Biochemist: The target is a four helix bundle protein from Sphingobacteriaceae, and the site is a patch of helices and adjoining loops. The binder is a nanobody.

The target sequence is: MSRLKADENPIVLKTFSFAVNAAKYCQVLQKSKDFPLANQLFKSSTSIGANVREAQNAESKADFIHKFKIAIKEVDETEYWLALCKELHNHSELPALNEQLIEIQKIINKIISTSKKA

The starting nanobody is: QVQLVESGGGSVQAGGSLRLSCAASGSTSSIVIAGWFRQAPGKEREGVAALMTEVLLAYYANSVKGRFTVSLDNAKNTVYLQMNSLKPEDTALYYCAADSDLTHWMLDVEQYSYWGQGTQVTVSA

The predicted pose of the binder on its target:
Amino acid sequence: MSRLKADENPIVLKTFSFAVNAAKYCQVLQKSKDFPLANQLFKSSTSIGANVREAQNAESKADFIHKFKIAIKEVDETEYWLALCKELHNHSELPALNEQLIEIQKIINKIISTSKKA
Amino acid sequence: QVQLVESGGGSVQAGGSLRLSCAASGSTSSIVIAGWFRQAPGKEREGVAALMTEVLLAYYANSVKGRFTVSLDNAKNTVYLQMNSLKPEDTALYYCAADSDLTHWMLDVEQYSYWGQGTQVTVSA
């Protein structure tokens, strides 16, 4: 996978970085034999950035907001899986992943709220 | 009120680069969206790029994706348009625009209340 172009938006870069770090942590979960949680976390964490990237091709305000609304739902799901990871494994990678996710959440919520003003 | 002044226009050969600047003054802290528009002779003004200033999210018209980049220097209250790989069809009068609300689509002219005077960009074959 080639890296994102230098002219990508900060939210695009941050969500990709999170996806990479979450995917690496999923390998830790696999070594711990928690394949179901690894699969769920991988899907939700990488879907955040995928939807943010799709918003770059939006052709209307409604489509743009819709893609970010999907992304924020994936953020909420990922938060849930990381909370389970903390309760079941408490791996040392989790505080940094949570910090990244919180930053992404704040940015996406700001994008949505700014775009919905009348 | 907000005043916008563009600069950086000029003539360049196809394949060349230019960087446009848009200096904002006045009540600039309220601005949440900035945009670049262009108007070629005999054509309507069209959106080129936009930037949500608080989250630094840029959006581009398909005709310029990968070639143009918008950025913001908050300390200088200045928005930039870096134009690379310029083509003769990019020749136009380029305008900076801004607004304190995002009520329309980012590349729609109707979205913006404040406008600069324009700066000419000419790209020779």

How do they meet?

Structural biologist: Numbering each chain sequentially, the binder's CDR2 covers a hydrophobic patch around target F64, F68 and I111, while CDR3 lies against target residues 58 to 64 and the C-terminal end. All structures and outcomes here are model predictions, so experiments might show something different.

Biochemist: Binder L102 in CDR3 rests against target T114 and S115, and its backbone hydrogen bonds to target K61. Is L102N an upgrade?

Structural biologist: No, it is predicted to be more of a sidegrade, so the starting design remains the running best. Asparagine keeps those contacts and adds hydrogen bonds to target K61 and the K116 backbone. These may only repay the cost of taking a polar group out of water.

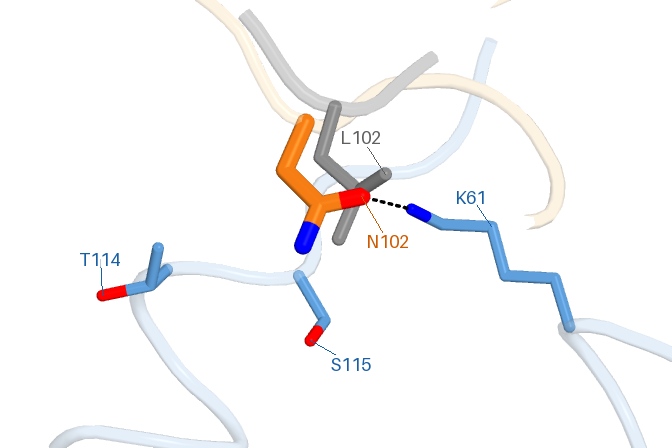
L102N beside target K61, T114 and S115, with the old side chain gray, the new one orange and target residues blue. The close-ups each come from a single predicted structure, whose polar contacts are dashed; the text follows the consensus of the predictions, so the two can differ.

Biochemist: Binder T53 in CDR2 has no lasting target contact, and H104 in CDR3 only grazes target K61. Would a mutant with T53V and H104G improve our hit?

Structural biologist: Yes, it is a predicted improvement and becomes the running best. Neither new residue gains a contact, and binder W105 loses its packing with target A58 and E59, so the contacts don't explain the gain. This pair alone cannot tell us which replacement helps.

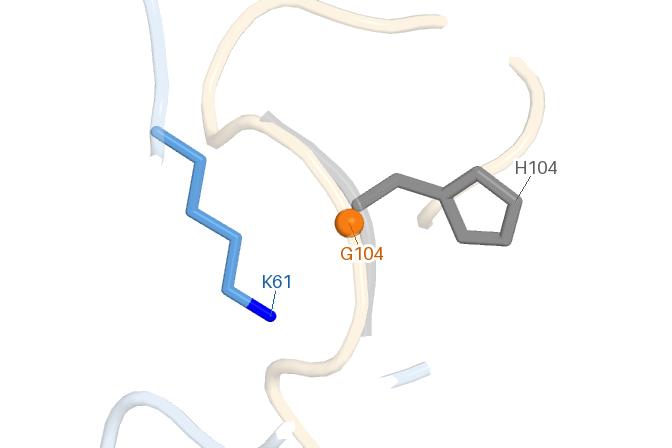
H104G beside target K61.

Biochemist: Binder T103 in CDR3 now touches target A118 and makes a backbone hydrogen bond to target K61. Does T103I outperform the running best?

Structural biologist: No, it is predicted to underperform by a wide margin. The mutant cannot be placed reliably on the target, so there are no new contacts to read. Both side chains are beta-branched, which suggests the trouble is the lost hydroxyl or the extra bulk.

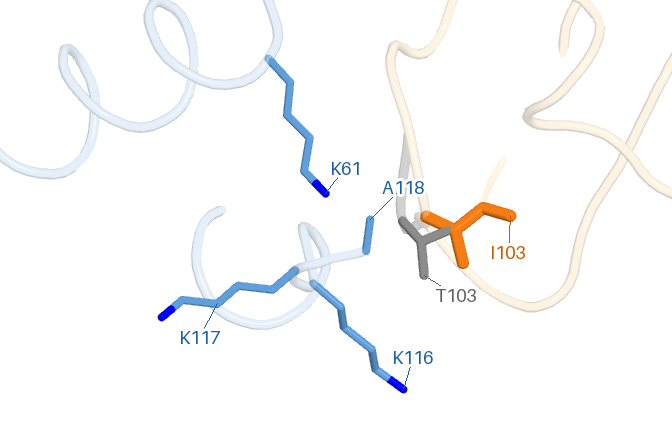
The T103I mutant laid onto the earlier pose, with target K61, K116, K117 and A118.

Biochemist: In CDR3, binder G104 skims target K61, while W105 lies against target S60, K61 and F64. Good or bad for binding: G104Y with W105S?

Structural biologist: Very bad, by prediction, and no dependable binding arrangement emerges. Serine would remove a broad aromatic surface, and tyrosine might crowd the loop, but their effects cannot be separated here.

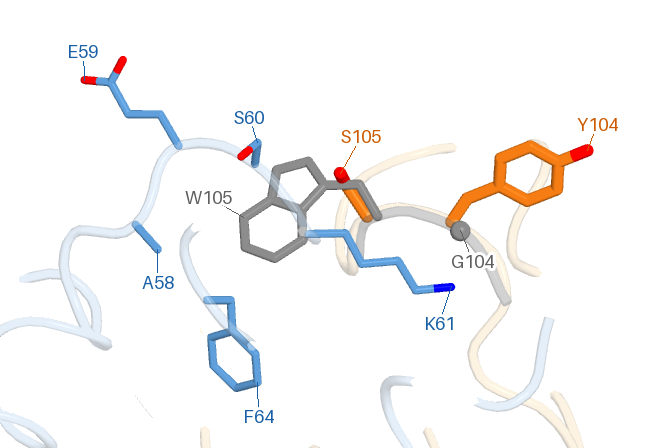
G104Y and W105S with target A58, E59, S60, K61 and F64.

Biochemist: Binder M106 in CDR3 sits against target F64. What happens to binding with M106W?

Structural biologist: It is predicted to fall sharply. Tryptophan still reaches target F64, but binder M52 loses its contact with that ring. The bulky indole may disturb the way CDR2 and CDR3 share it.

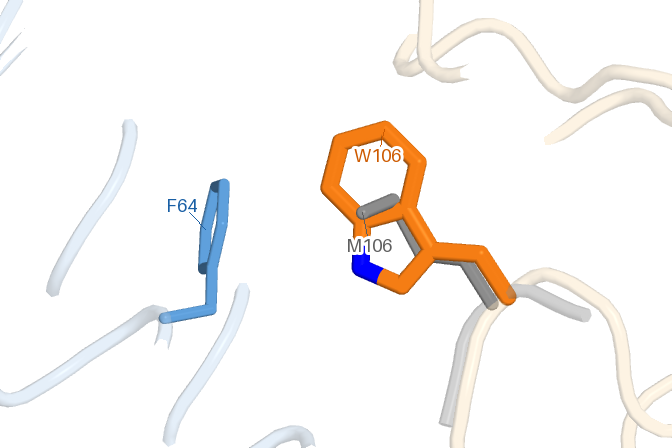
M106W beside target F64.

Biochemist: Binder Y59 in CDR2 touches target Q56 and hydrogen bonds to the backbone of target A58, while binder W105 covers target S60, K61 and F64. Does a mutant with Y59L and W105Y retain less affinity than the running best?

Structural biologist: Yes, it is predicted to retain far less. The nanobody docks differently, with L59 on target Q27 and Y105 on target Q30 and F35. Losing a hydrogen bond while shrinking a ring may undermine the original site, though neither replacement is isolated.

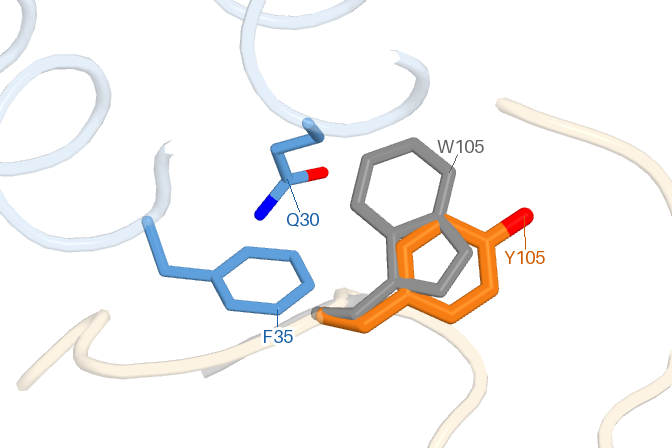
W105Y with target Q30 and F35, the old binder laid onto the new pose.

Biochemist: Binder L56 in CDR2 leans on target P10. Is L56M an upgrade?

Structural biologist: No, it is a computed sidegrade, and leucine stays. Methionine keeps target P10 and also reaches target L4. Perhaps the extra contact only offsets the cost of ordering a more flexible side chain.

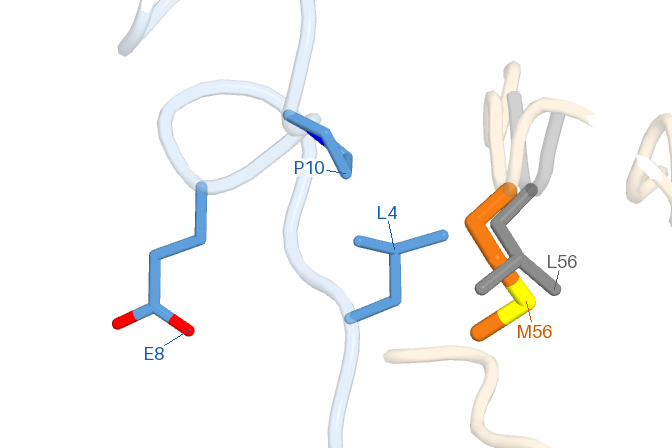
L56M with target L4, E8 and P10.

Biochemist: Binder T103 still has its contact with target A118 and its backbone bond to target K61. Would swapping the running best for the T103L mutant improve our hit?

Structural biologist: No, the prediction is a large setback. The nanobody adopts another pose, with L103 against target N39. Since isoleucine also fares poorly, this position seems to prefer something small or polar, perhaps to hold the loop's shape.

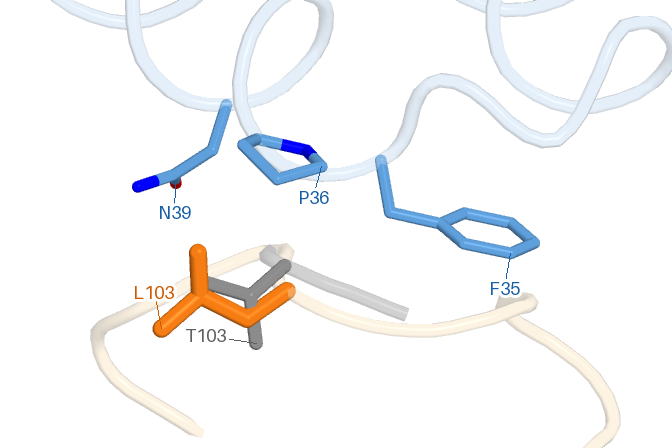
T103L with target F35, P36 and N39, the old binder laid onto the new pose.

Biochemist: In the running best, L102 touches target T114 and S115 and shares a backbone hydrogen bond with target K116. Is it correct to say that L102F outperforms it?

Structural biologist: It does in the predictions, and it becomes the running best. Phenylalanine keeps target T114 and S115, lies against K61, and has a backbone bond to K61 in place of K116. Binder W105 regains target A58 and E59, while binder K65 in the framework loses its bond to the target Q56 backbone. The ring plausibly helps by covering the hydrocarbon stretch of the target lysine.

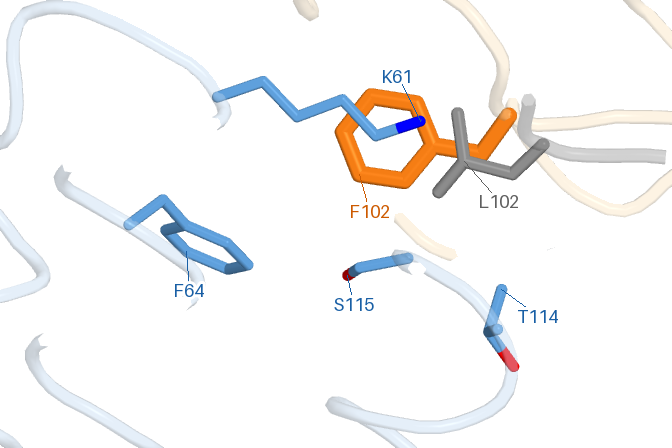
L102F with target K61, F64, T114 and S115.

Biochemist: The binder's own A58, in CDR2, hydrogen bonds through its backbone to target N9. Good or bad for binding: A58V?

Structural biologist: Bad, as modelled. Valine keeps that bond and adds contact with target L4, and binder T103 picks up target A118. Those gains don't explain the decline, though a branched side chain may fit the local backbone less comfortably.

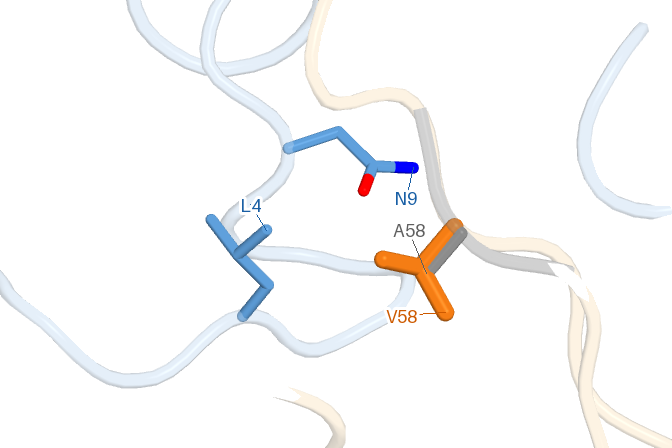
Binder A58V with target L4 and N9.

Biochemist: Binder M106 still rests on target F64. What happens to binding with M106F?

Structural biologist: It is predicted to go up, and this mutant becomes the running best. F106 keeps target F64, although binder Y59 slips off target Q56 and binder F102 off target T114. A single ring probably offers aromatic packing without the crowding suggested for tryptophan.

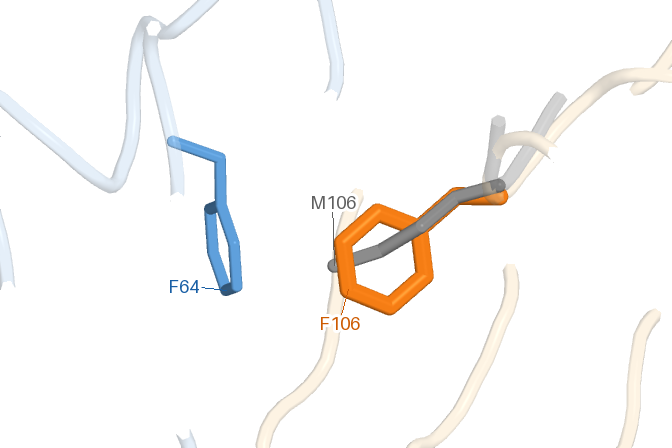
M106F beside target F64.

Biochemist: Binder W105 now spans target A58, E59, S60, K61 and F64. Does W105Y alone retain less affinity than the running best?

Structural biologist: Yes, its expected affinity is far lower, and it finds no convincing placement. Being aromatic is apparently not enough here. The larger indole may be needed to bridge the target's loop and the helix that follows.

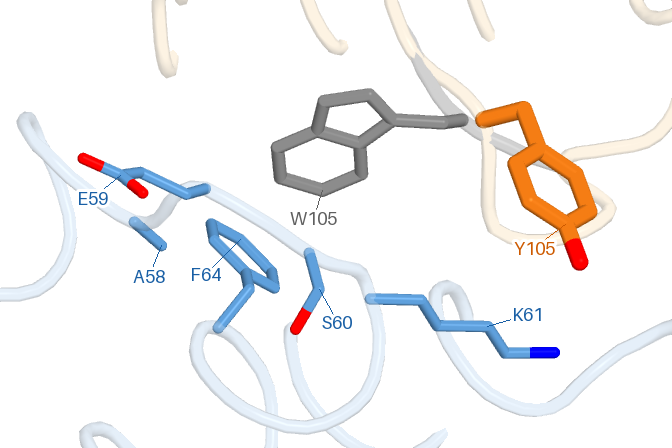
W105Y with target A58, E59, S60, K61 and F64.

Biochemist: Binder F102 lies against target K61 and S115, with a backbone bond to K61. Is F102S an upgrade?

Structural biologist: No, it is a predicted downgrade. Serine keeps the backbone bond, adds another hydrogen bond to target K61 and touches T114, but gives up the ring's packing. Binder Y59 regains target Q56, and binder T103 reaches target K116 and K117. However, T103 loses its bond to target K61, and binder W105 leaves target F64. The ring may therefore support its CDR3 neighbours as well.

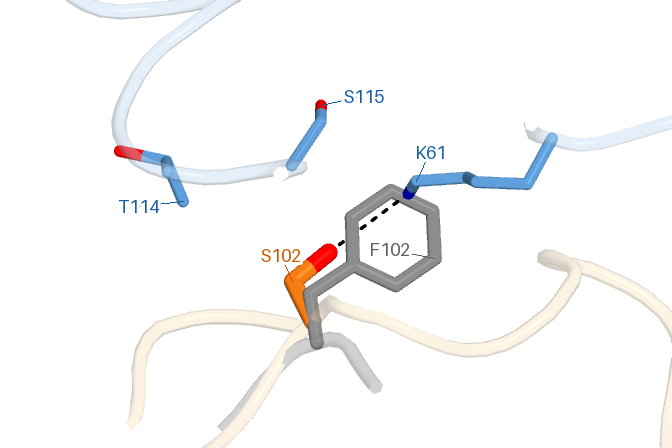
F102S with target K61, T114 and S115.

Biochemist: Binder A58 has its backbone bond to target N9, and binder Y59 bonds to the backbone of target A58. Would A58L with Y59L improve on the running best?

Structural biologist: No, it is a large computed setback. L58 keeps its bond and presses against target L4 and N9, but L59 loses the tyrosine's bond and only brushes target Q56 and A58. Binder M52 also loses target F64. Either replacement, or both, could be unsettling CDR2.

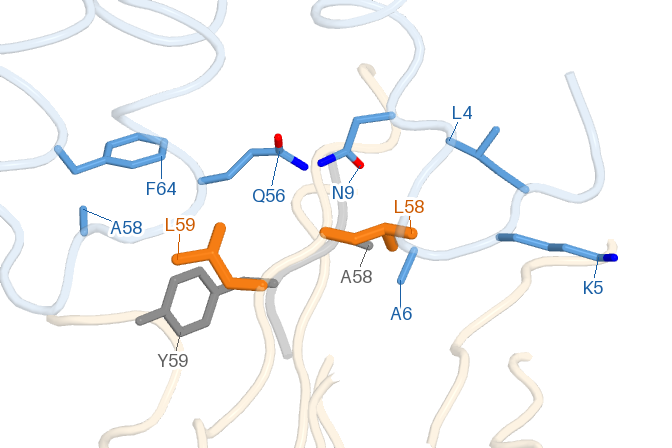
Binder A58L and Y59L with target L4, N9, Q56, A58 and F64.

Biochemist: Binder G104 makes only glancing contact with target K61. Does G104D outperform the running best?

Structural biologist: No, it is predicted to underperform. Despite its opposite charge, aspartate hardly engages target K61. Binder T103 loses its backbone bond to that lysine, and binder K65 its bond to target N57. A side chain here may distort the loop.

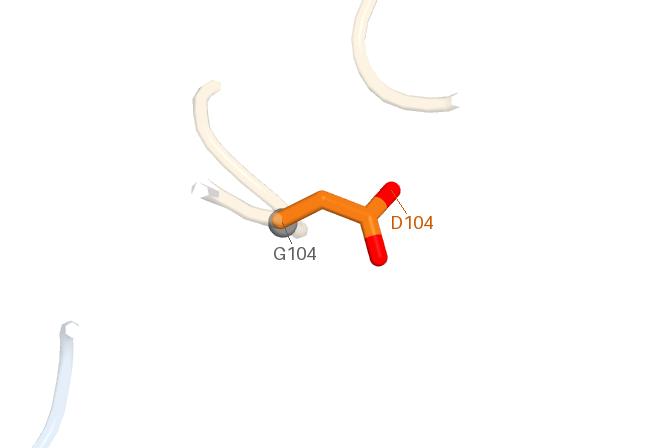
Close-up of G104D in the binder.

Biochemist: From that same glycine, just brushing target K61, is G104L good or bad for binding?

Structural biologist: Bad, according to the prediction. Leucine scarcely meets target K61 either, so the contacts offer no explanation. With both a charged and a hydrophobic side chain falling short, I infer that the loop benefits from glycine's small size or backbone freedom.

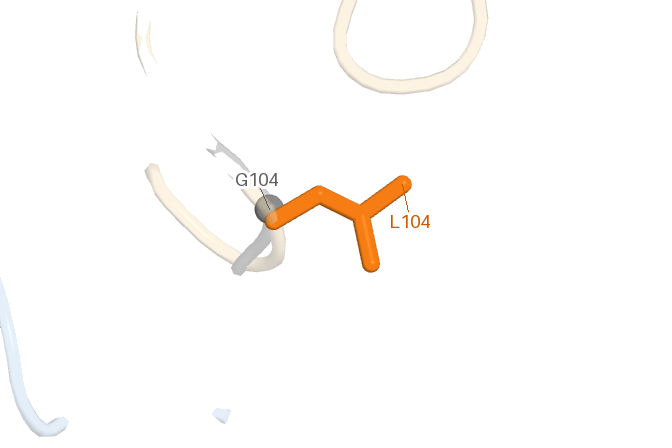
Close-up of G104L in the binder.

Biochemist: Which design is best overall?

Structural biologist: The one carrying T53V, L102F, H104G and M106F. It is predicted to bind far better than the start, and its interface is modelled with confidence.

Its sequence is: QVQLVESGGGSVQAGGSLRLSCAASGSTSSIVIAGWFRQAPGKEREGVAALMVEVLLAYYANSVKGRFTVSLDNAKNTVYLQMNSLKPEDTALYYCAADSDFTGWFLDVEQYSYWGQGTQVTVSA

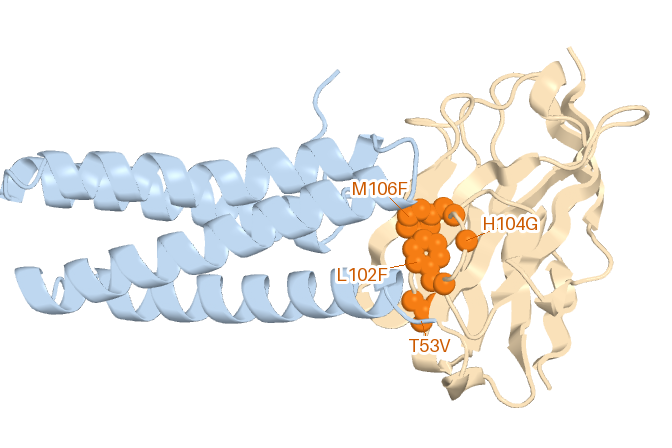
The final complex, with the target pale blue, the binder pale orange and side chains that differ from the start as orange spheres.

Biochemist: What does this target want from a binder?

Structural biologist: The predictions favor hydrophobic cover for target F64, supplied by binder M52, L57, W105 and F106. In CDR2, M52, V55 and L57 also cover target I111, and E54 forms a salt bridge with target K110, though no mutant tests those four positions. Nearby, the predictions favor a small alanine at binder 58 and accept leucine or methionine at 56. Binder Y59 and its hydrogen bond look worth keeping, but it is only ever replaced alongside another residue.

In CDR3, they favor rings matched to their places: phenylalanine at 102 against target K61, tryptophan at 105 across the target loop, and phenylalanine at 106 against target F64. Between the first two rings, they favor threonine at 103 and glycine at 104. They disfavor larger aliphatic residues at binder 58 or 103, serine at 102, added side chains at 104, a smaller residue at 105 and tryptophan at 106. Extra contacts alone are a poor guide, since several mutants gain them with no rise in predicted binding.